# Mutating a nanobody against a Lipomyces VOC domain-containing protein

The target is a VOC domain-containing protein from Lipomyces.

Target sequence: MAESKALIDHFAIYIKDIKKAREFYEPLLTLLGAEVKHDFEEQGYVGYERPGYANQFGFAYDPSKPVGMSHIAFKADNRELVQEFYELAVKNGGQDNGKPGIREQYAPDYYAAFIFDPDGNNVEIATRSQV

Starting nanobody: QVQLVESGGGSVQAGGSLRLSCAASGRGVSSLDYAWFRQAPGKERENVAVIIRIFGPTYYAESVKGRFTISRDNAKNTVYLQMNSLKPEDTAVYYCAAGDISLKKGKVSVGDAYWGQGTQVTVSS

Computed backbone of the complex, before any changes:
Amino acid sequence: MAESKALIDHFAIYIKDIKKAREFYEPLLTLLGAEVKHDFEEQGYVGYERPGYANQFGFAYDPSKPVGMSHIAFKADNRELVQEFYELAVKNGGQDNGKPGIREQYAPDYYAAFIFDPDGNNVEIATRSQV
Amino acid sequence: QVQLVESGGGSVQAGGSLRLSCAASGRGVSSLDYAWFRQAPGKERENVAVIIRIFGPTYYAESVKGRFTISRDNAKNTVYLQMNSLKPEDTAVYYCAAGDISLKKGKVSVGDAYWGQGTQVTVSS
């Protein structure tokens, strides 16, 4: 089964404002084929999964925790999706941290974009596809 | 395979309290989400409370919020439902469910969950 190869069962980042986090992340995660799985916004957690995959990305509100210290890279199947993700992220309040392009220092075919989320986390979207 | 055994049901007068237990056994029980459901005669089974394993958040149906508390003892693989300020409309068979539980737009979905046999709660006025 494809899910038996996954290393990470679930991952969450701490955020300051769960409504702002939803405004930024939910459209991006929807673009990547994910849906809300756990809407516990009143309890300070929202989690997303792609149908058929048992891997969850989420964000958690805890005012006792520092925010903005994380880096995460999402996978894209092609370069067009990297571009769409970047444009949507910036439109939804993300700050440019690296426009879509080849990152030869990582690999000859590594195509990626970087955006700071509302809390300053470094969000990346990347593909190793040449198209 | 997973087995769930509820206990703690019984009869109590309105305003009283009961604590239900759901003892889980089997492979992977520590990695499941848990929920309590109830079914009154002639009514559809309804969600009462949920606890998920990821960060441990809880959810309560509006009709029980503030009166019921779901909790989990990982060492005993047991989930509890503390029911306070009981009302006659809380009379039902209470079921424990375990599985991959989702909550979207206030709707709880349990999919192919494991279920216990149920325990009767009767609240008299």

All structures and binding effects described here are computed, not measured.

## Lys104Arg

Once Lys104Arg is made, the nanobody is predicted to grip the target about as tightly as the starting design, our first baseline. In CDR3, Lys104 forms a salt bridge with target Glu35 and rests against target Val36. Arginine keeps the bridge and hydrogen-bonds to the Val36 backbone. Either cation seems to serve, and lysine stays.

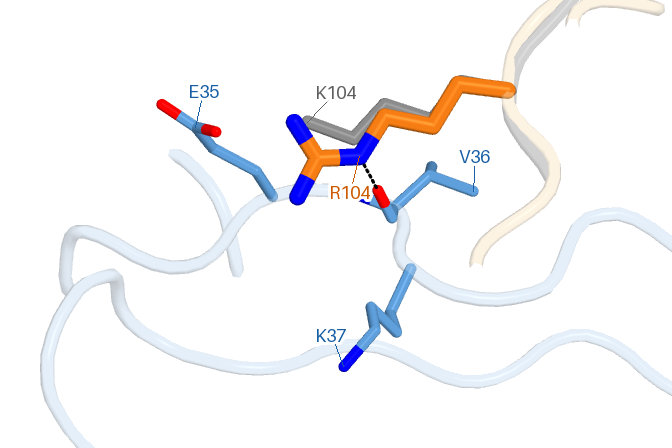
Lys104Arg beside target Glu35, Val36 and Lys37, with the old side chain gray, the new one orange and target residues blue. Dashes in these pictures mark polar contacts in a single prediction; the text follows the consensus of the predictions, so the two can differ.

## Asp100Leu

My read on Asp100Leu is a large loss in predicted affinity. Asp100 in CDR3 pairs with target Lys37, although it also lies near the like charge of target Glu49. Leucine removes both attraction and repulsion, and the variant cannot be placed reliably on the target. I infer that the salt bridge is worth more than the repulsion costs. We keep aspartate.

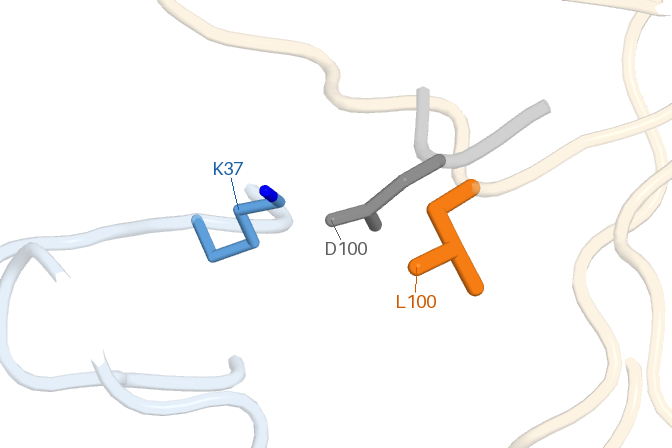
Asp100Leu with target Lys37.

## Ile101Asp

Against the target, the Ile101Asp variant is predicted to perform far worse than the baseline. Ile101 in CDR3 hydrogen-bonds through its backbone to target His38. Aspartate could in principle do the same, so the trouble may be a charge where the loop needs a hydrophobic side chain. There is no trustworthy pose to check this against, and isoleucine stays.

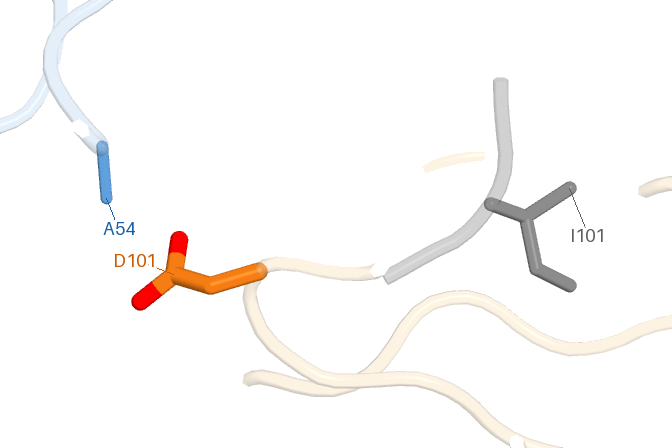
Ile101Asp laid onto the baseline's pose, with target Ala54.

## Ile52Met

With Ile52Met in place, the nanobody is expected to bind less readily, so the candidate is dropped. Ile52 in CDR2 sits against target His38 and Phe40. A compact, branched side chain may fit those rings better than flexible methionine, though the variant's position is too uncertain to show what changes.

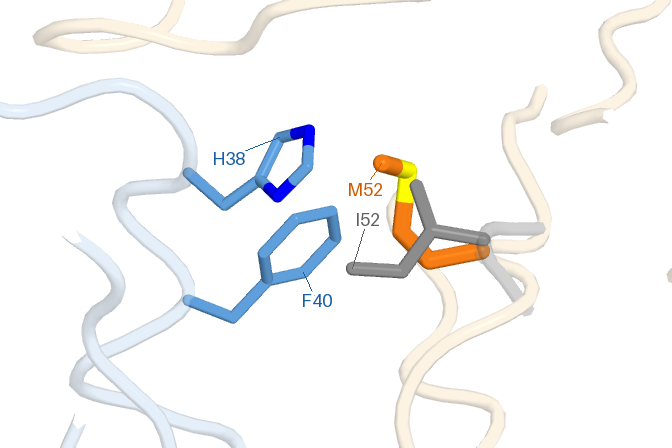
Ile52Met with target His38 and Phe40.

## Ile54Val

Relative to the baseline, Ile54Val seems to leave modelled complex formation unaffected. Ile54 in CDR2 nestles against target His10, Tyr45 and Gln56, and valine reaches the same residues with one carbon fewer. Nearby, binder Pro57 loses contact with target Gln43 at no evident net cost. With nothing gained, we retain isoleucine.

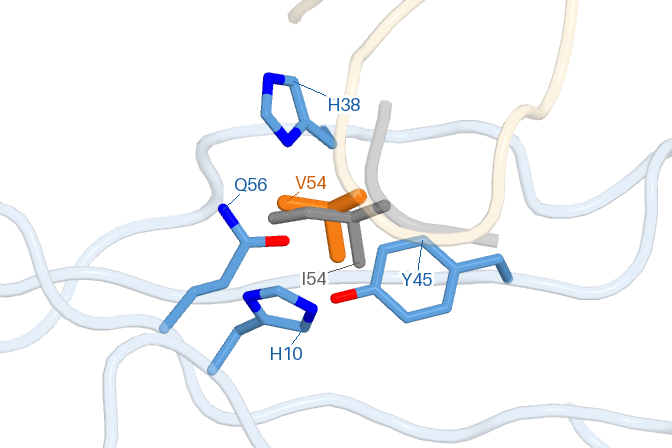
Ile54Val among target His10, His38, Tyr45 and Gln56.

## Ser102Trp

Benchmarked against the baseline, Ser102Trp ranks higher for predicted binding. Serine at this CDR3 position contacts target Lys37, while tryptophan covers Val36 as well. The broad indole plausibly buries more nonpolar surface along this target strand. Over in CDR2, binder Thr58 also gains a backbone hydrogen bond to target Gln43. This candidate becomes the baseline.

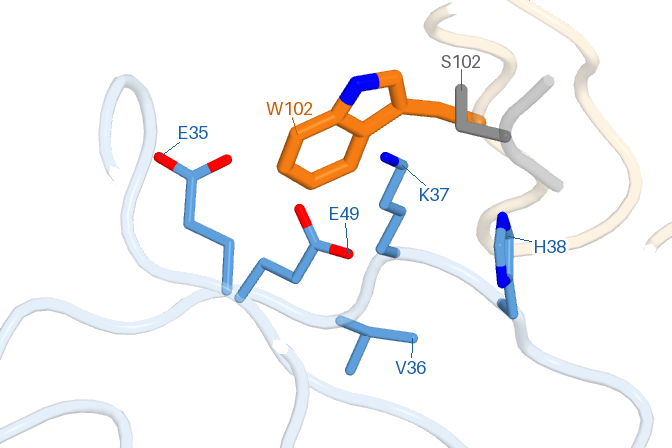
Ser102Trp with target Glu35, Val36, Lys37, His38 and Glu49.

## Leu103Met

Once Leu103Met is made, the computed grip is about as tight as the new baseline's. Leu103 in CDR3 makes main-chain hydrogen bonds to the backbone of target Lys37 and Asp39, much as paired strands do, and leans its side chain on target Phe40. Methionine reproduces all of this and adds nothing, so it is not adopted.

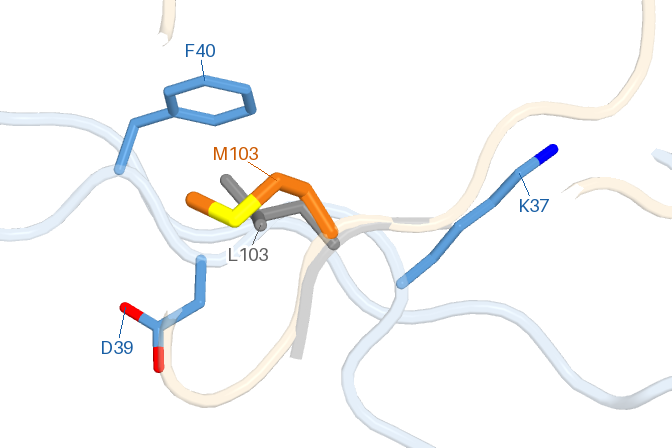
Leu103Met with target Lys37, Asp39 and Phe40.

## Leu103Phe

I read Leu103Phe as a probable gain in modelled affinity. The backbone pairing and the contact with target Phe40 persist, and the ring now also lies against target Asp39. Since leucine and methionine rank alike, the benefit probably comes from the wider aromatic face. Phe103 joins Trp102 in the baseline.

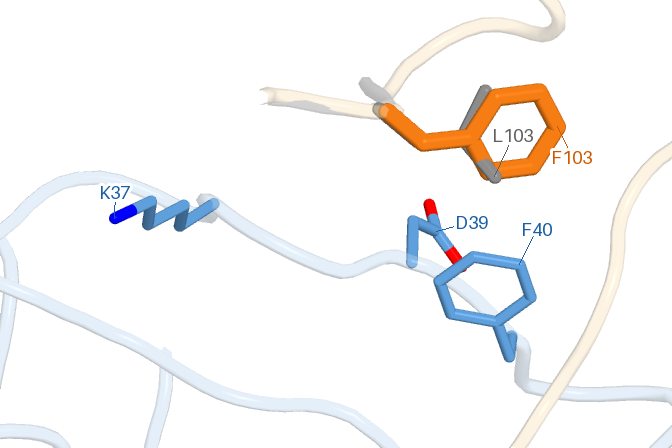
Leu103Phe with target Lys37, Asp39 and Phe40.

## Ser109Asn

The Ser109Asn candidate performs worse than the baseline in the predictions and is set aside. Neither residue at this CDR3 position holds a consistent contact with the target. Yet binder Asp33 loses its hydrogen bond to target His38, and binder Asp112 comes away from target Met1. That suggests an indirect effect, perhaps through loop shape.

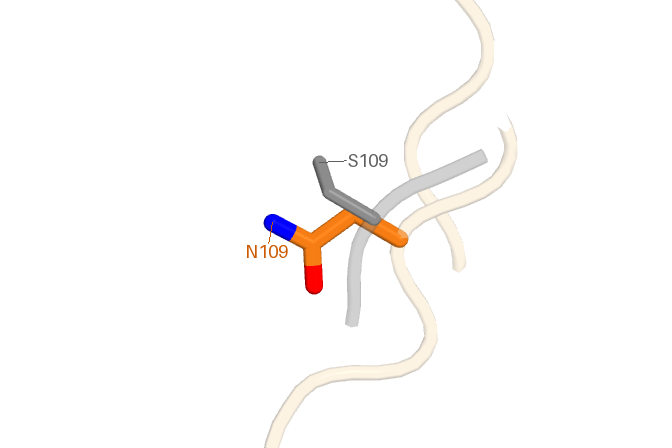
Ser109Asn, with no target residue near enough to draw.

## Lys104Thr

Carrying Lys104Thr, the nanobody is predicted to bind much as before. Threonine gives up the salt bridge to target Glu35 and only grazes target Val36, Lys37 and Asp39. The bridge apparently contributes little on balance, as is common when water competes for the charges. The baseline is unchanged.

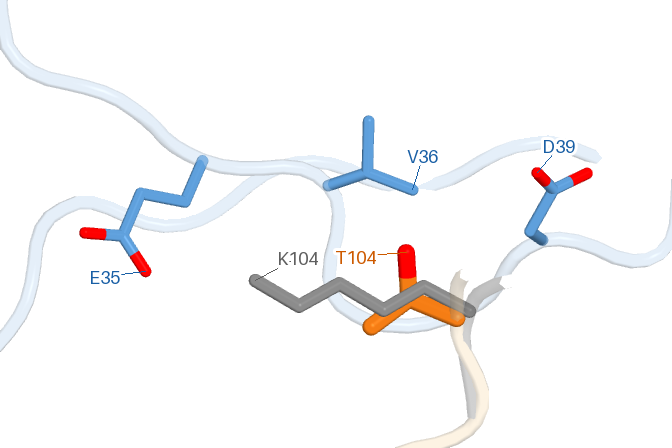
Lys104Thr with target Glu35, Val36 and Asp39.

## Trp102His

Compared with the baseline, Trp102His appears to disfavor the modelled complex. Histidine still meets target Lys37 but no longer covers Val36, and binder Lys104 loses its bridge to target Glu35. Because Lys104Thr sheds that bridge harmlessly, I suspect the lost packing matters more, which also fits the weaker showing of serine here. Tryptophan stays.

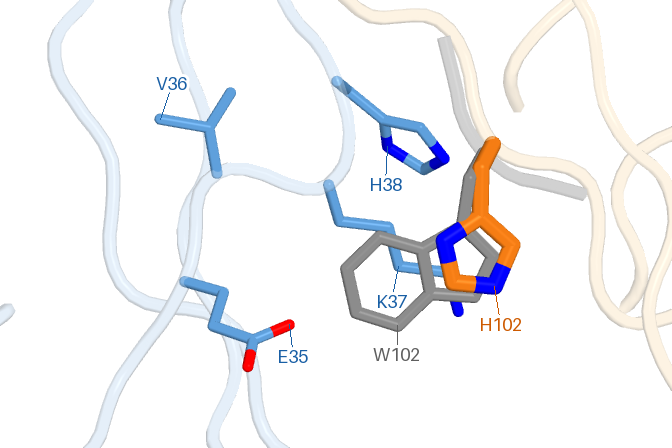
Trp102His along target Glu35, Val36, Lys37 and His38.

## Tyr59Leu

Set against the baseline, Tyr59Leu ranks lower for computed binding and is not kept. Tyr59 in CDR2 only brushes target Phe40 in the baseline, and leucine makes similarly faint contact with target Phe40 and Gln43. These contacts do not explain the loss.

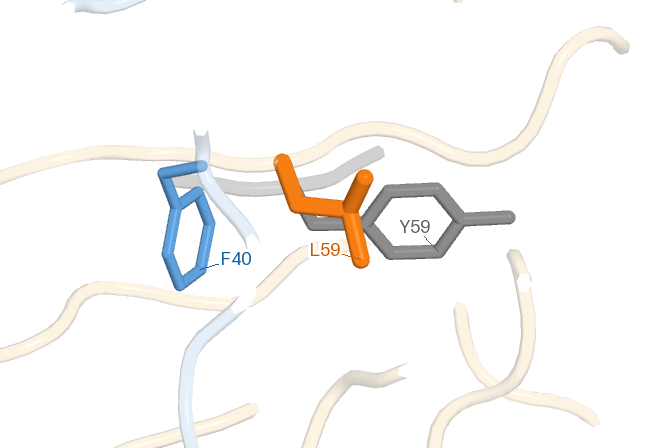
Tyr59Leu with target Phe40.

## Gly99Thr

Once Gly99Thr is made, the nanobody is expected to hold the target more loosely. Gly99 in CDR3 lightly touches target Met1, whereas threonine has no stable target contact. As with Ser109Asn, binder Asp33 and Asp112 lose their respective contacts with target His38 and Met1. The loop may need glycine's small size or backbone freedom, and we keep it.

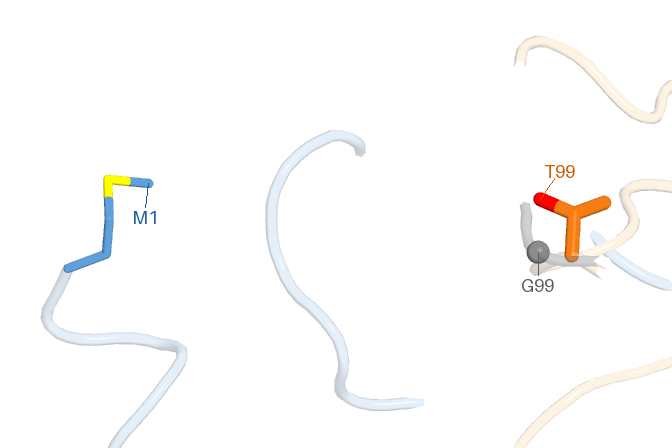
Gly99Thr with target Met1.

## Tyr59Asn

My read on Tyr59Asn is a likely gain in predicted affinity. Asparagine skims target Phe40 just as tyrosine does, so the contacts again offer no explanation. A small polar residue might suit this lightly engaged position better than tyrosine or leucine, but that is conjecture. Asn59 enters the baseline.

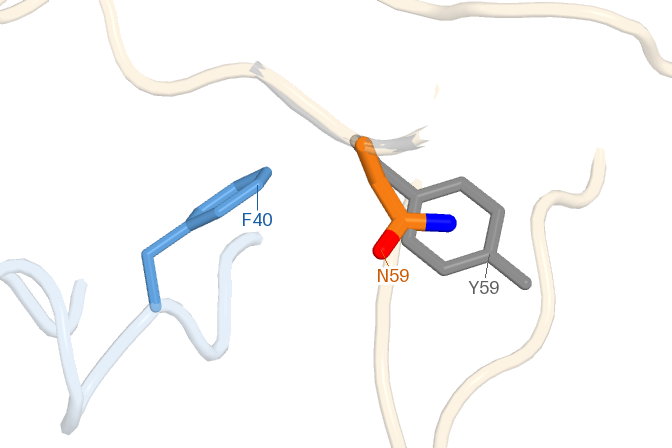
Tyr59Asn with target Phe40.

## Gly106Lys

Against the target, Gly106Lys is computed to perform on par with the updated baseline. Gly106 in CDR3 has no lasting target contact, while lysine reaches a salt bridge with target Glu42, and binder Pro57 settles against target Gln43. The cost of ordering and desolvating a lysine may cancel these gains. Glycine remains.

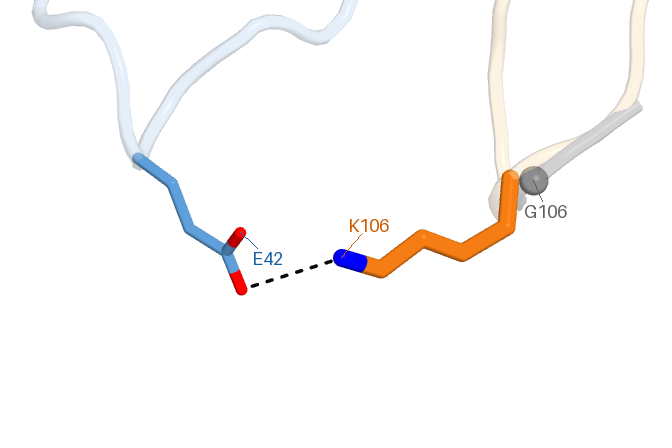
Gly106Lys with target Glu42.

## Lys104Thr alongside Asn59

With Lys104Thr added to the baseline that now carries Asn59, predicted binding is again about the same. Threonine lies against target Val36 and Lys37, and the salt bridge to target Glu35 is gone. The charge thus looks dispensable in both backgrounds, though removing it brings no advantage, and lysine stays.

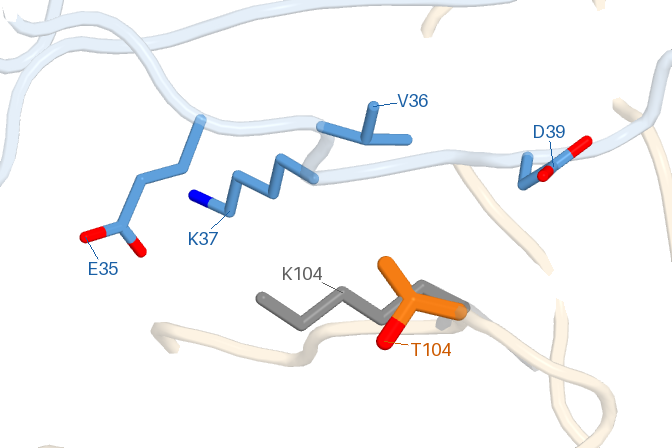
Lys104Thr with target Glu35, Val36, Lys37 and Asp39.

## Tyr59Asn/Ser102Trp/Leu103Phe

The best design overall is Tyr59Asn/Ser102Trp/Leu103Phe. It ranks far above the starting nanobody for predicted binding, although confidence in its modelled interface is only moderate.

Final nanobody: QVQLVESGGGSVQAGGSLRLSCAASGRGVSSLDYAWFRQAPGKERENVAVIIRIFGPTNYAESVKGRFTISRDNAKNTVYLQMNSLKPEDTAVYYCAAGDIWFKKGKVSVGDAYWGQGTQVTVSS

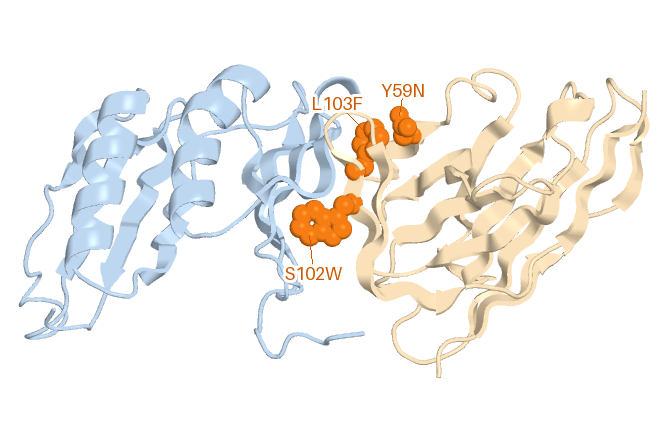
The whole final complex, with the target pale blue, the nanobody pale orange and the side chains of Tyr59Asn/Ser102Trp/Leu103Phe as orange spheres.

## What this target wants from a binder

The predictions favor a CDR3 that runs along target residues Glu35 to Phe40, held by backbone hydrogen bonds from binder positions 101 and 103. Large aromatics do best on this stretch: tryptophan at 102 over target Val36 and Lys37, and phenylalanine at 103 against target Asp39 and Phe40. They also favor keeping binder Asp100, opposite target Lys37, and its neighbor Ile101, though each is tested against just one replacement.

CDR2 supplies a complementary hydrophobic surface. Binder Ile52 is preferred to methionine against target His38 and Phe40, and either isoleucine or valine suits position 54. Binder Arg53 pairs with target Asp9, and binder Phe55 contacts target Ala12, Tyr45 and Ala60, but neither is tested by mutation. At binder position 59, asparagine is favored for reasons that remain unclear.

The predictions argue against leucine at binder positions 59 or 100, aspartate at 101 and a smaller side chain at 102. They also discourage enlarging binder Gly99 or Ser109, which seem to support contacts elsewhere. Salt bridges from binder positions 104 and 106 look optional, so the better prospect is broad packing along the target strand with the backbone pairing left intact.